The target is the Condensation domain-containing protein.

Target sequence: MRVWSIDQAPRSTLYGAPVEATILLEDTDDLDRADLPLVAEVLGRIDHYLETALHFVREAVAADPALFGLTEAKSQPYLRLPAADFPLDSPQLNFYLDEWHLHFAEGRLPICDPYGLAVVFDGQQPLRVEDLSDATPIDPDTTEIPGRQNS

Starting antibody Fv, numbered sequentially along each chain: VH: QVQLQQSGPRLVRPSQTLSLTCAISGDSIGKFGDALSWIRQSPSRGLEWLGRTYYFPMWFDDYAVSVKSRITVNPDTSRNQFTLQLNSVTPEDTALYYCARADRMSGGSPYVLDYWGQGTLVTVSS VL: QSALTQPASVSGSPGQSITISCTGTSSDVTYMNFVSWYQQHPDKAPKVLLYEVSKRPSGVSSRFSGSKSGNTASLTISGLQAEDQADYHCSSKASNFTLVFGGGTKLTVL

Structure prediction before any mutation:
Amino acid sequence: MRVWSIDQAPRSTLYGAPVEATILLEDTDDLDRADLPLVAEVLGRIDHYLETALHFVREAVAADPALFGLTEAKSQPYLRLPAADFPLDSPQLNFYLDEWHLHFAEGRLPICDPYGLAVVFDGQQPLRVEDLSDATPIDPDTTEIPGRQNS
Amino acid sequence: QVQLQQSGPRLVRPSQTLSLTCAISGDSIGKFGDALSWIRQSPSRGLEWLGRTYYFPMWFDDYAVSVKSRITVNPDTSRNQFTLQLNSVTPEDTALYYCARADRMSGGSPYVLDYWGQGTLVTVSS
Amino acid sequence: QSALTQPASVSGSPGQSITISCTGTSSDVTYMNFVSWYQQHPDKAPKVLLYEVSKRPSGVSSRFSGSKSGNTASLTISGLQAEDQADYHCSSKASNFTLVFGGGTKLTVL
Repeated sequence: MRVWSIDQAPRSTLYGAPVEATILLEDTDDLDRADLPLVAEVLGRIDHYLETALHFVREAVAADPALFGLTEAKSQPYLRLPAADFPLDSPQLNFYLDEWHLHFAEGRLPICDPYGLAVVFDGQQPLRVEDLSDATPIDPDTTEIPGRQNS
Repeated sequence: QVQLQQSGPRLVRPSQTLSLTCAISGDSIGKFGDALSWIRQSPSRGLEWLGRTYYFPMWFDDYAVSVKSRITVNPDTSRNQFTLQLNSVTPEDTALYYCARADRMSGGSPYVLDYWGQGTLVTVSS
Repeated sequence: QSALTQPASVSGSPGQSITISCTGTSSDVTYMNFVSWYQQHPDKAPKVLLYEVSKRPSGVSSRFSGSKSGNTASLTISGLQAEDQADYHCSSKASNFTLVFGGGTKLTVL
């Protein structure tokens, strides 16, 4: 897997912080295979996609709290929050060939321990929430990237 | 410029409660993602993270297993400070105590301790 | 009995490179993608050098670099200088939203 870090992390006004972005291409070093127009769209509208993802997670918790490790009763305090105040933090963007993930590395939902959760997007549309509790951390063997980022 | 200033007693008797205060200047506490921690250091144990309170969008408390039954970390947004209370202390609680804060404005992680207080050496002895 | 194991001491001569290791004792307890490194001079609070394995805060020299392989993170100091003589601590996220430190490593510059 080849990994490229984006030099200029967009700053979220919602989080008051930069949001790191990474392009991860399996089996190729050709960055032109990535959907770079989509990457530019997401980076240019970071707060829009963050709000979309938060809203999506909140609706998913409302629909099936058990998938998030909550009883119906324990879900109620979360569901009373505005979506923008949902307890997910440390957002990161991971762009793959066919989809991209908005990964919240920190959150108070039980499934967020230890790696957070991710909202999987196809283009501009959220598709699903990924449970990362048993995921294997990404550990690339090669660091050959055009212009190594130091940030 | 953010600064953390510690205060509190330097001598505490066994079985009493150790109480320390960390006052923050240069920024307000209680912003989304604010993580406020206590750490101690001793020659025998090195650095030991004790716990934190973490705001997003309510305060969540996380405590090290070794002290979880005895520790409380409280934010006080009106005074722009946070406190450590450690109950039922023994001589093994003798250490240099630090408060610390994650730097959210620079894109910091809640697991990264960017700002540290000056340290308070607390002795637990009769 | 730290969940993170560091060597007690390392040494090197000016201009050399040295590496300090930090090994997690169980992948169910420590999450080594969240390793940070701190430098501590005598009588001073620790100062963050690296976070998330290899990320360097603004103002930290590029002589400090980090890497990870499996359950072991490494801090490398290149072009060793006298002022690098200090204690070095690793930390990592641990289970139940907690944080742990390694036992620390004393670096001596000969």

All structures and outcomes here are computed from models of the binding interface, not measured.

## Design 1: heavy-chain Phe32

Once heavy-chain Phe32 to Arg is in the sequence, predicted affinity is higher. In CDR-H1, Phe32 rests against target Tyr15 and Asp89. Arg keeps the Tyr15 packing and adds hydrogen bonds to Tyr15 and to the target backbone at Ala84, Phe86 and Leu88. Its guanidinium group probably satisfies carbonyls that a phenyl ring cannot. This design becomes the incumbent.

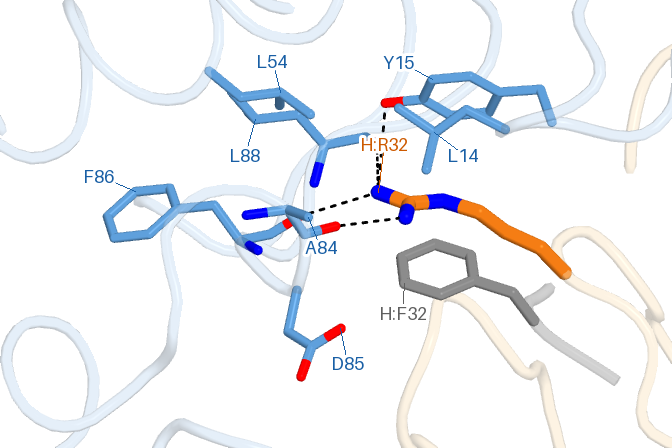
Heavy-chain Phe32 to Arg, with the old side chain gray, the new one orange, and target residues including Tyr15, Ala84, Phe86 and Leu88 blue. Throughout, dashed lines are the polar contacts of just the one model drawn; the description keeps to bonds found in a majority of the models.

## Design 2: heavy-chain Tyr111, light-chain Tyr31

Heavy-chain Tyr111 to Val and light-chain Tyr31 to Ser are evaluated together, and the predicted effect on binding is about neutral. Val gives up a hydrogen bond and packing with target Glu106. Ser trades contacts with target Asp113 and Pro114 for a hydrogen bond and packing with Tyr115. Either the tyrosines contribute little or gains offset losses. Neither mutation is kept.

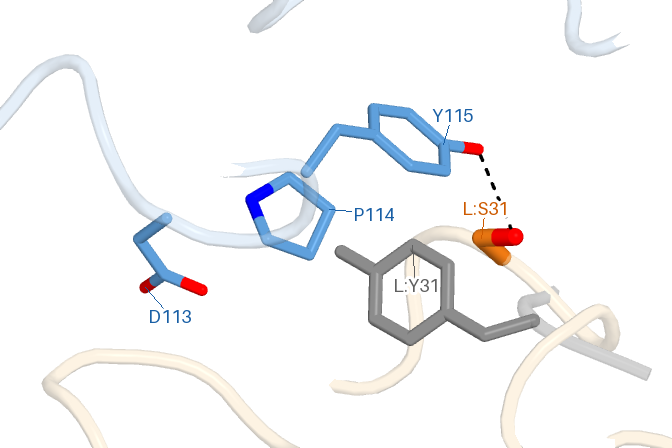
Light-chain Tyr31 to Ser, with target Asp113, Pro114 and Tyr115.

## Design 3: heavy-chain Gly107, light-chain Phe34

The thing to know about heavy-chain Gly107 to Trp with light-chain Phe34 to Trp is that the pair weakens the modelled interaction. Gly107 in CDR-H3 only grazes target Ala17 and Pro18, and Trp finds no lasting partner there. At light-chain position 34, either ring lies against target Tyr115. The contacts do not explain the decline, and the incumbent stays.

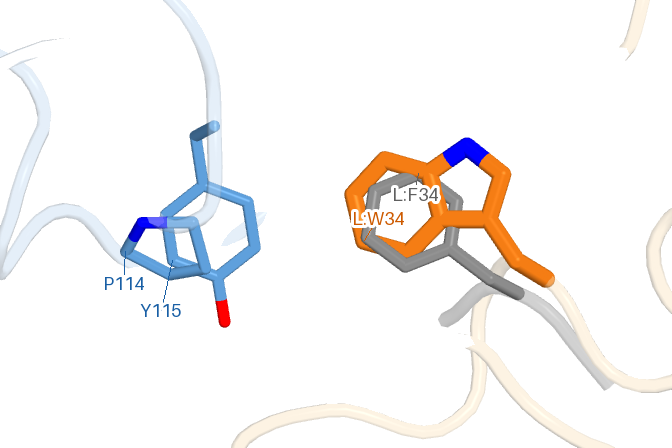
Light-chain Phe34 to Trp, with target Pro114 and Tyr115.

## Design 4: heavy-chain Arg52, light-chain Lys93

Heavy-chain Arg52 to Gln and light-chain Lys93 to Ile are under evaluation, and the result is a far looser predicted binder than the incumbent. The variant cannot be placed reliably, so its contacts are unknown. Gln removes a positive charge near target Arg108, which seems harmless. Ile, however, cannot reproduce the lysine's salt bridge to target Glu106 or its hydrogen bond to the Pro114 backbone. That is a plausible cause, though it is not isolated. Both mutations are dropped.

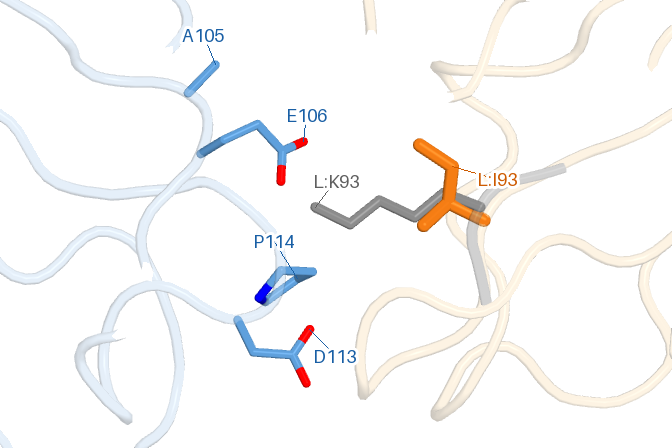
Light-chain Lys93 to Ile, overlaid on the earlier design's pose, with target Glu106, Asp113 and Pro114.

## Design 5: heavy-chain Met58 and Phe60

Summary for heavy-chain Met58 to Gly with Phe60 to Glu: a large predicted improvement. In CDR-H2, Met58 touches target Leu81, Phe60 touches target Pro87 and Arg108, and both reach target Pro146 and Gly147. Afterwards, Gly has no stable contact and Glu lies against Arg108. An acid probably suits that positive neighbor better than a ring does, although credit cannot be divided between the mutations. Both enter the incumbent.

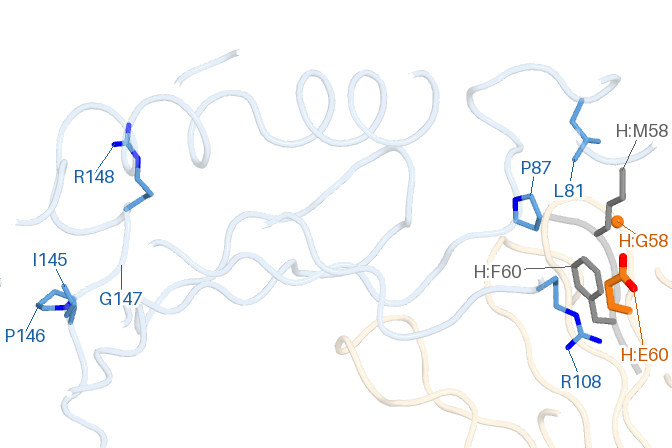
Heavy-chain Met58 to Gly and Phe60 to Glu, with target Leu81, Pro87, Arg108, Pro146 and Gly147.

## Design 6: heavy-chain Pro110, light-chain Asn33

With heavy-chain Pro110 to Ala and light-chain Asn33 to Gly in place, expected affinity is lower. Ala replaces proline's packing against target Glu106 with a backbone hydrogen bond, while Gly loses touch with target Pro137. Two salt bridges disappear, from heavy-chain Arg104 to target Asp89 and from light-chain Lys93 to Glu106. Heavy-chain Arg32 and Ser109 pick up these acids but apparently do not compensate. The incumbent stands.

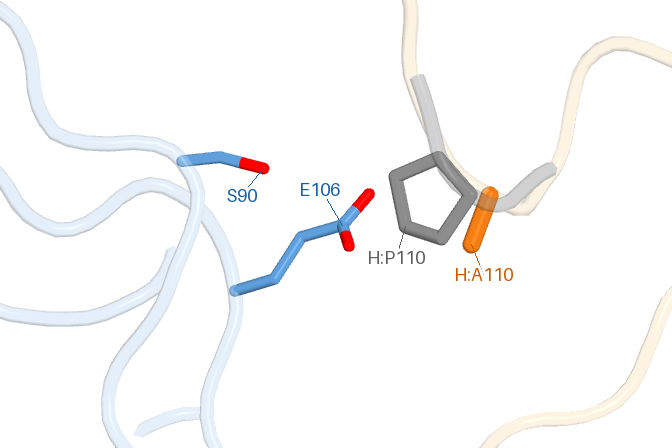
Heavy-chain Pro110 to Ala, with target Ser90 and Glu106.

## Design 7: heavy-chain Arg52 and Phe56

Heavy-chain Arg52 to Glu and Phe56 to Arg are assessed for binding, and the computed call is strongly unfavorable. No trustworthy pose emerges. In the incumbent, Phe56 nestles among target Pro87, Leu88, Asp89, Gly107 and Arg108. Replacing that ring with a positive charge may cost more than an acid at position 52 could gain near Arg108. Neither mutation carries forward.

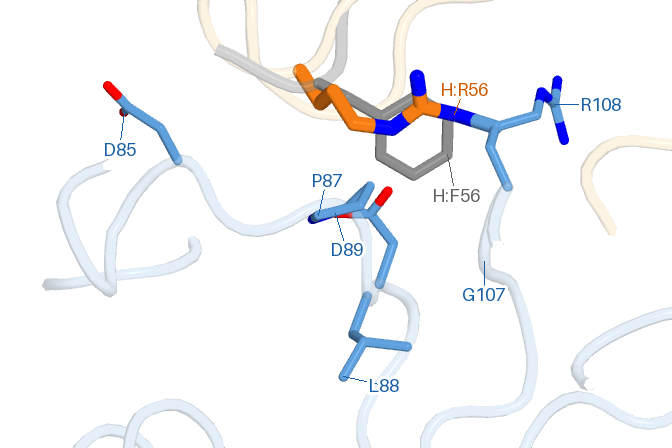
Heavy-chain Phe56 to Arg, with target Pro87, Leu88, Asp89, Gly107 and Arg108.

## Design 8: light-chain Phe97

Light-chain Phe97 to Tyr leaves the predicted interaction essentially alone. This CDR-L3 ring still leans on target Arg108, and Tyr adds a hydrogen bond to the backbone of target Gly107. Such a bond may only repay the cost of displacing water. The incumbent keeps Phe.

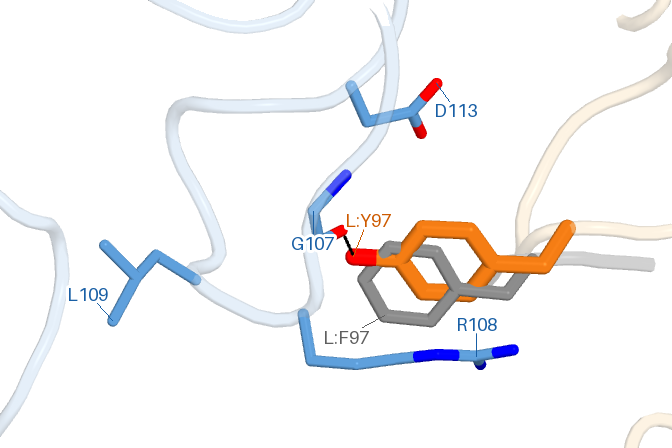
Light-chain Phe97 to Tyr, with target Gly107, Arg108 and Asp113.

## Design 9: heavy-chain Glu60, light-chain Asn33

Here it is heavy-chain Glu60 to Trp with light-chain Asn33 to Phe, and the modelled binder is looser than the incumbent. Trp retains contact with target Arg108 and also reaches Tyr78 and Pro87. Phe meets target Pro137, as Asn does. Together with design 5, this suggests that negative charge matters more than aromatic surface at position 60, though neither design isolates it. The pair is set aside.

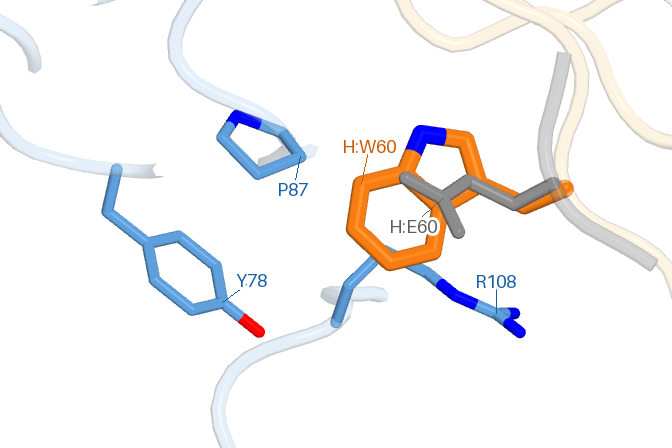
Heavy-chain Glu60 to Trp, with target Tyr78, Pro87 and Arg108.

## Design 10: heavy-chain Tyr54 and Ser106

Summary for heavy-chain Tyr54 to Met with Ser106 to Arg: a predicted setback. Met stays against target Asp89 but lacks the tyrosine's hydrogen bond to it. Ser106 only brushes target Pro18, and Arg settles on no partner. CDR-H3 gains hydrogen bonds elsewhere, but its Arg104 loses both the Asp89 salt bridge and a bond to target Ser90. Poorer pairing of Asp89 may explain the result, and the incumbent is unchanged.

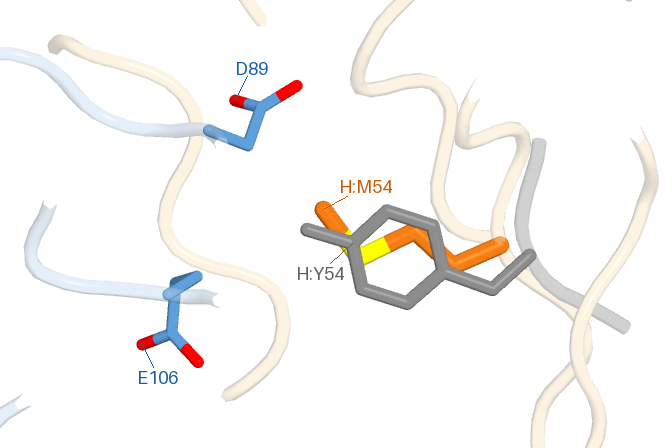
Heavy-chain Tyr54 to Met, with target Asp89 and Glu106.

## Design 11: heavy-chain Pro57

Once heavy-chain Pro57 to His is introduced, computed affinity is far lower. Pro sits against target Asp85, whereas His hydrogen-bonds to it and touches target Leu81. These contacts do not account for the drop. Proline's restricted backbone may hold CDR-H2 in shape, and it stays in the incumbent.

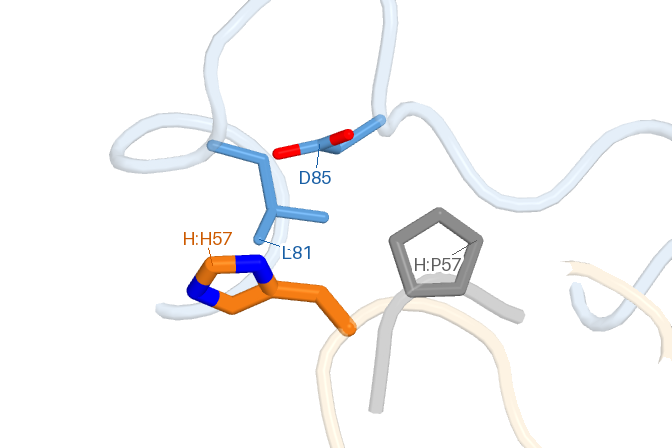
Heavy-chain Pro57 to His, with target Leu81 and Asp85.

## Design 12: heavy-chain Phe56 and Pro57

Heavy-chain Phe56 to Tyr and Pro57 to Arg are evaluated jointly, and the binding prediction is strongly unfavorable. Tyr preserves most of the ring's packing and adds a hydrogen bond to target Asp89. Arg contacts target Leu81 instead of Asp85, and heavy-chain Glu60 parts from target Arg108. Given design 11, losing proline is the likelier cause, so Tyr cannot be judged separately. Neither is retained.

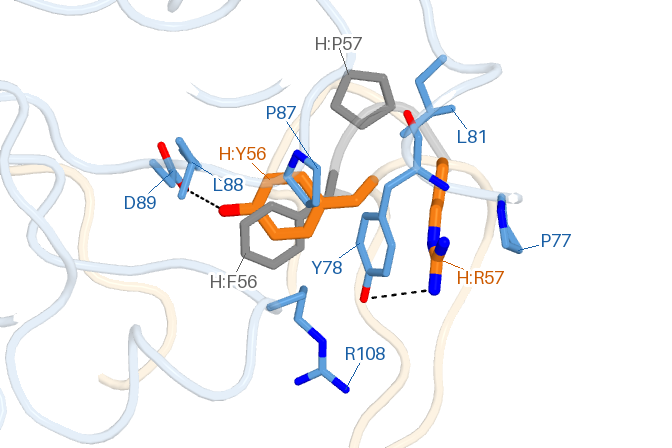
Heavy-chain Phe56 to Tyr and Pro57 to Arg, with target Leu81, Pro87, Asp89 and Arg108.

## Design 13: heavy-chain Gly58 and Met105

The thing to know about heavy-chain Gly58 to Leu with Met105 to Ser is that the pair strengthens the predicted interaction. Leu supplies hydrophobic contact with target Tyr78 and Leu81 where Gly offers none. Position 105 bonds to target Arg11 through its backbone with either side chain. Heavy-chain Glu60 gains a hydrogen bond and packing with Tyr78, and heavy-chain Arg32 forms a salt bridge with target Asp85. The contacts point toward Leu without excluding a role for Ser. Both join the incumbent.

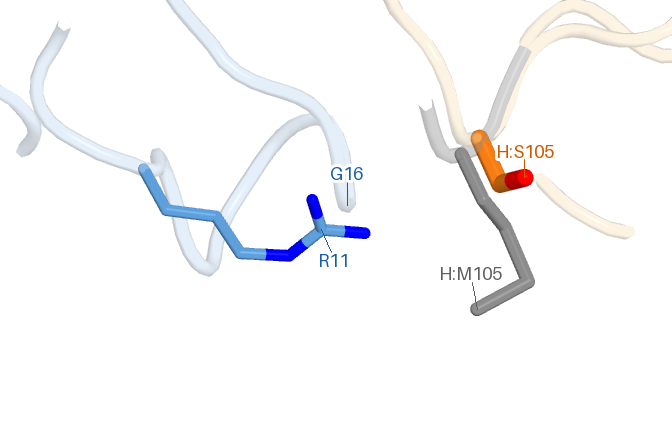
Heavy-chain Met105 to Ser, with target Arg11 and Gly16.

## Design 14: light-chain Phe97

Light-chain Phe97 to Pro is under evaluation, and the design is expected to bind more loosely than the incumbent. Pro loses the ring's contacts with target Arg108 and Asp113, and neighboring light-chain Asn96 loses its backbone hydrogen bond to Asp113. Since Tyr is tolerated, this site probably needs a ring, a backbone free of proline's constraints, or both. Phe remains.

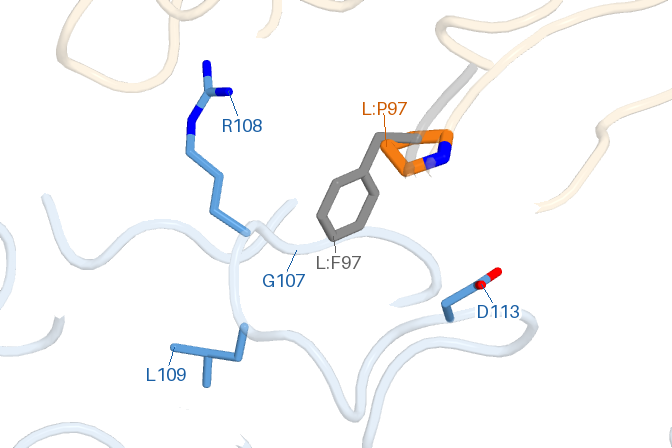
Light-chain Phe97 to Pro, with target Arg108, Leu109 and Asp113.

## Design 15: heavy-chain Tyr54

Summary for heavy-chain Tyr54 to Lys: a large predicted setback. The hydrogen bond to target Asp89 gives way to a salt bridge with target Glu106, and CDR-L1 loses some packing against target Asp113 and Tyr115. In line with design 10, a rigid ring presenting a hydroxyl to Asp89 seems preferable to a flexible chain, even a positive one. The incumbent retains Tyr.

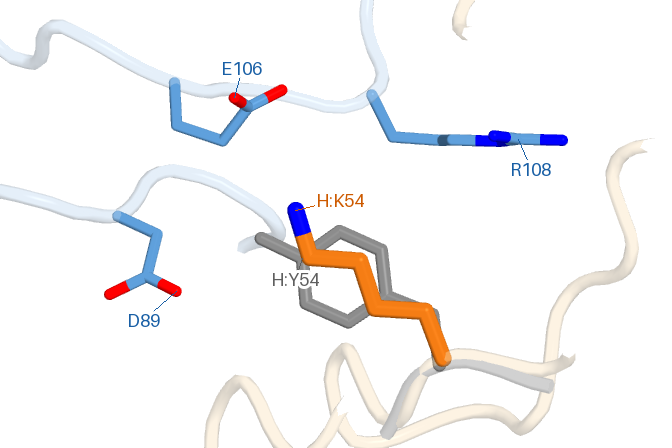
Heavy-chain Tyr54 to Lys, with target Asp89, Glu106 and Arg108.

## Design 16: light-chain Asn33

With light-chain Asn33 to Asp in the sequence, predicted affinity is about unchanged. Asp preserves the hydrogen bond to target Tyr115 but no longer touches Pro137. Light-chain Tyr31 releases target Asp113, while light-chain Lys93 gains packing against target Pro114. These shifts appear minor or offsetting, and the mutation is not adopted.

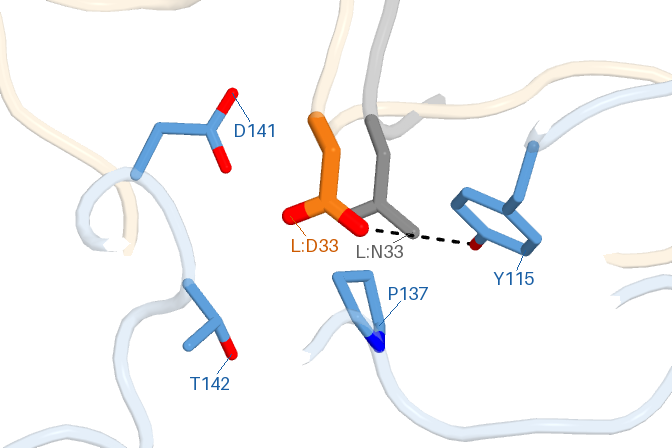
Light-chain Asn33 to Asp, with target Tyr115 and Pro137.

## The final design

Design 13 is the best overall, with a confidently modelled interface and far better predicted binding than the start. Its net mutations are all heavy-chain: Phe32 to Arg, Met58 to Leu, Phe60 to Glu and Met105 to Ser.

Final sequence: VH: QVQLQQSGPRLVRPSQTLSLTCAISGDSIGKRGDALSWIRQSPSRGLEWLGRTYYFPLWEDDYAVSVKSRITVNPDTSRNQFTLQLNSVTPEDTALYYCARADRSSGGSPYVLDYWGQGTLVTVSS VL: QSALTQPASVSGSPGQSITISCTGTSSDVTYMNFVSWYQQHPDKAPKVLLYEVSKRPSGVSSRFSGSKSGNTASLTISGLQAEDQADYHCSSKASNFTLVFGGGTKLTVL

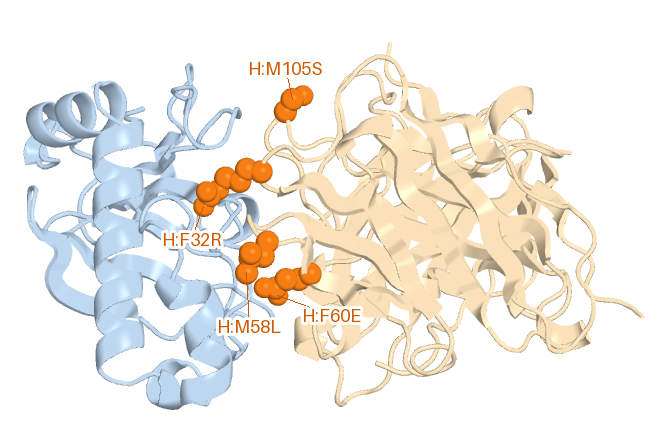
The final complex, with the target pale blue, the binder pale orange, and side chains that differ from the start as orange spheres.

## What the target wants

On the heavy chain, the predictions favor Arg32 donating hydrogen bonds to the target backbone, Tyr54 and Arg104 engaging target Asp89, and Pro57 in CDR-H2. Paired mutations also suggest a ring at position 56, Leu58 against target Tyr78 and Leu81, and an acid at position 60. In the final model, heavy-chain Glu60 and Asp62 both form salt bridges with target Arg108.

On the light chain, they favor Phe or Tyr at position 97 and probably Lys93 opposite target Glu106, while positions 31 and 33 allow some variation.

They disfavor replacing heavy-chain Tyr54 or Pro57, putting proline at light-chain position 97 and, less certainly, adding bulk at heavy-chain positions 106 and 107. A new hydrogen bond or salt bridge does not ensure better predicted binding when it displaces a residue that already fits.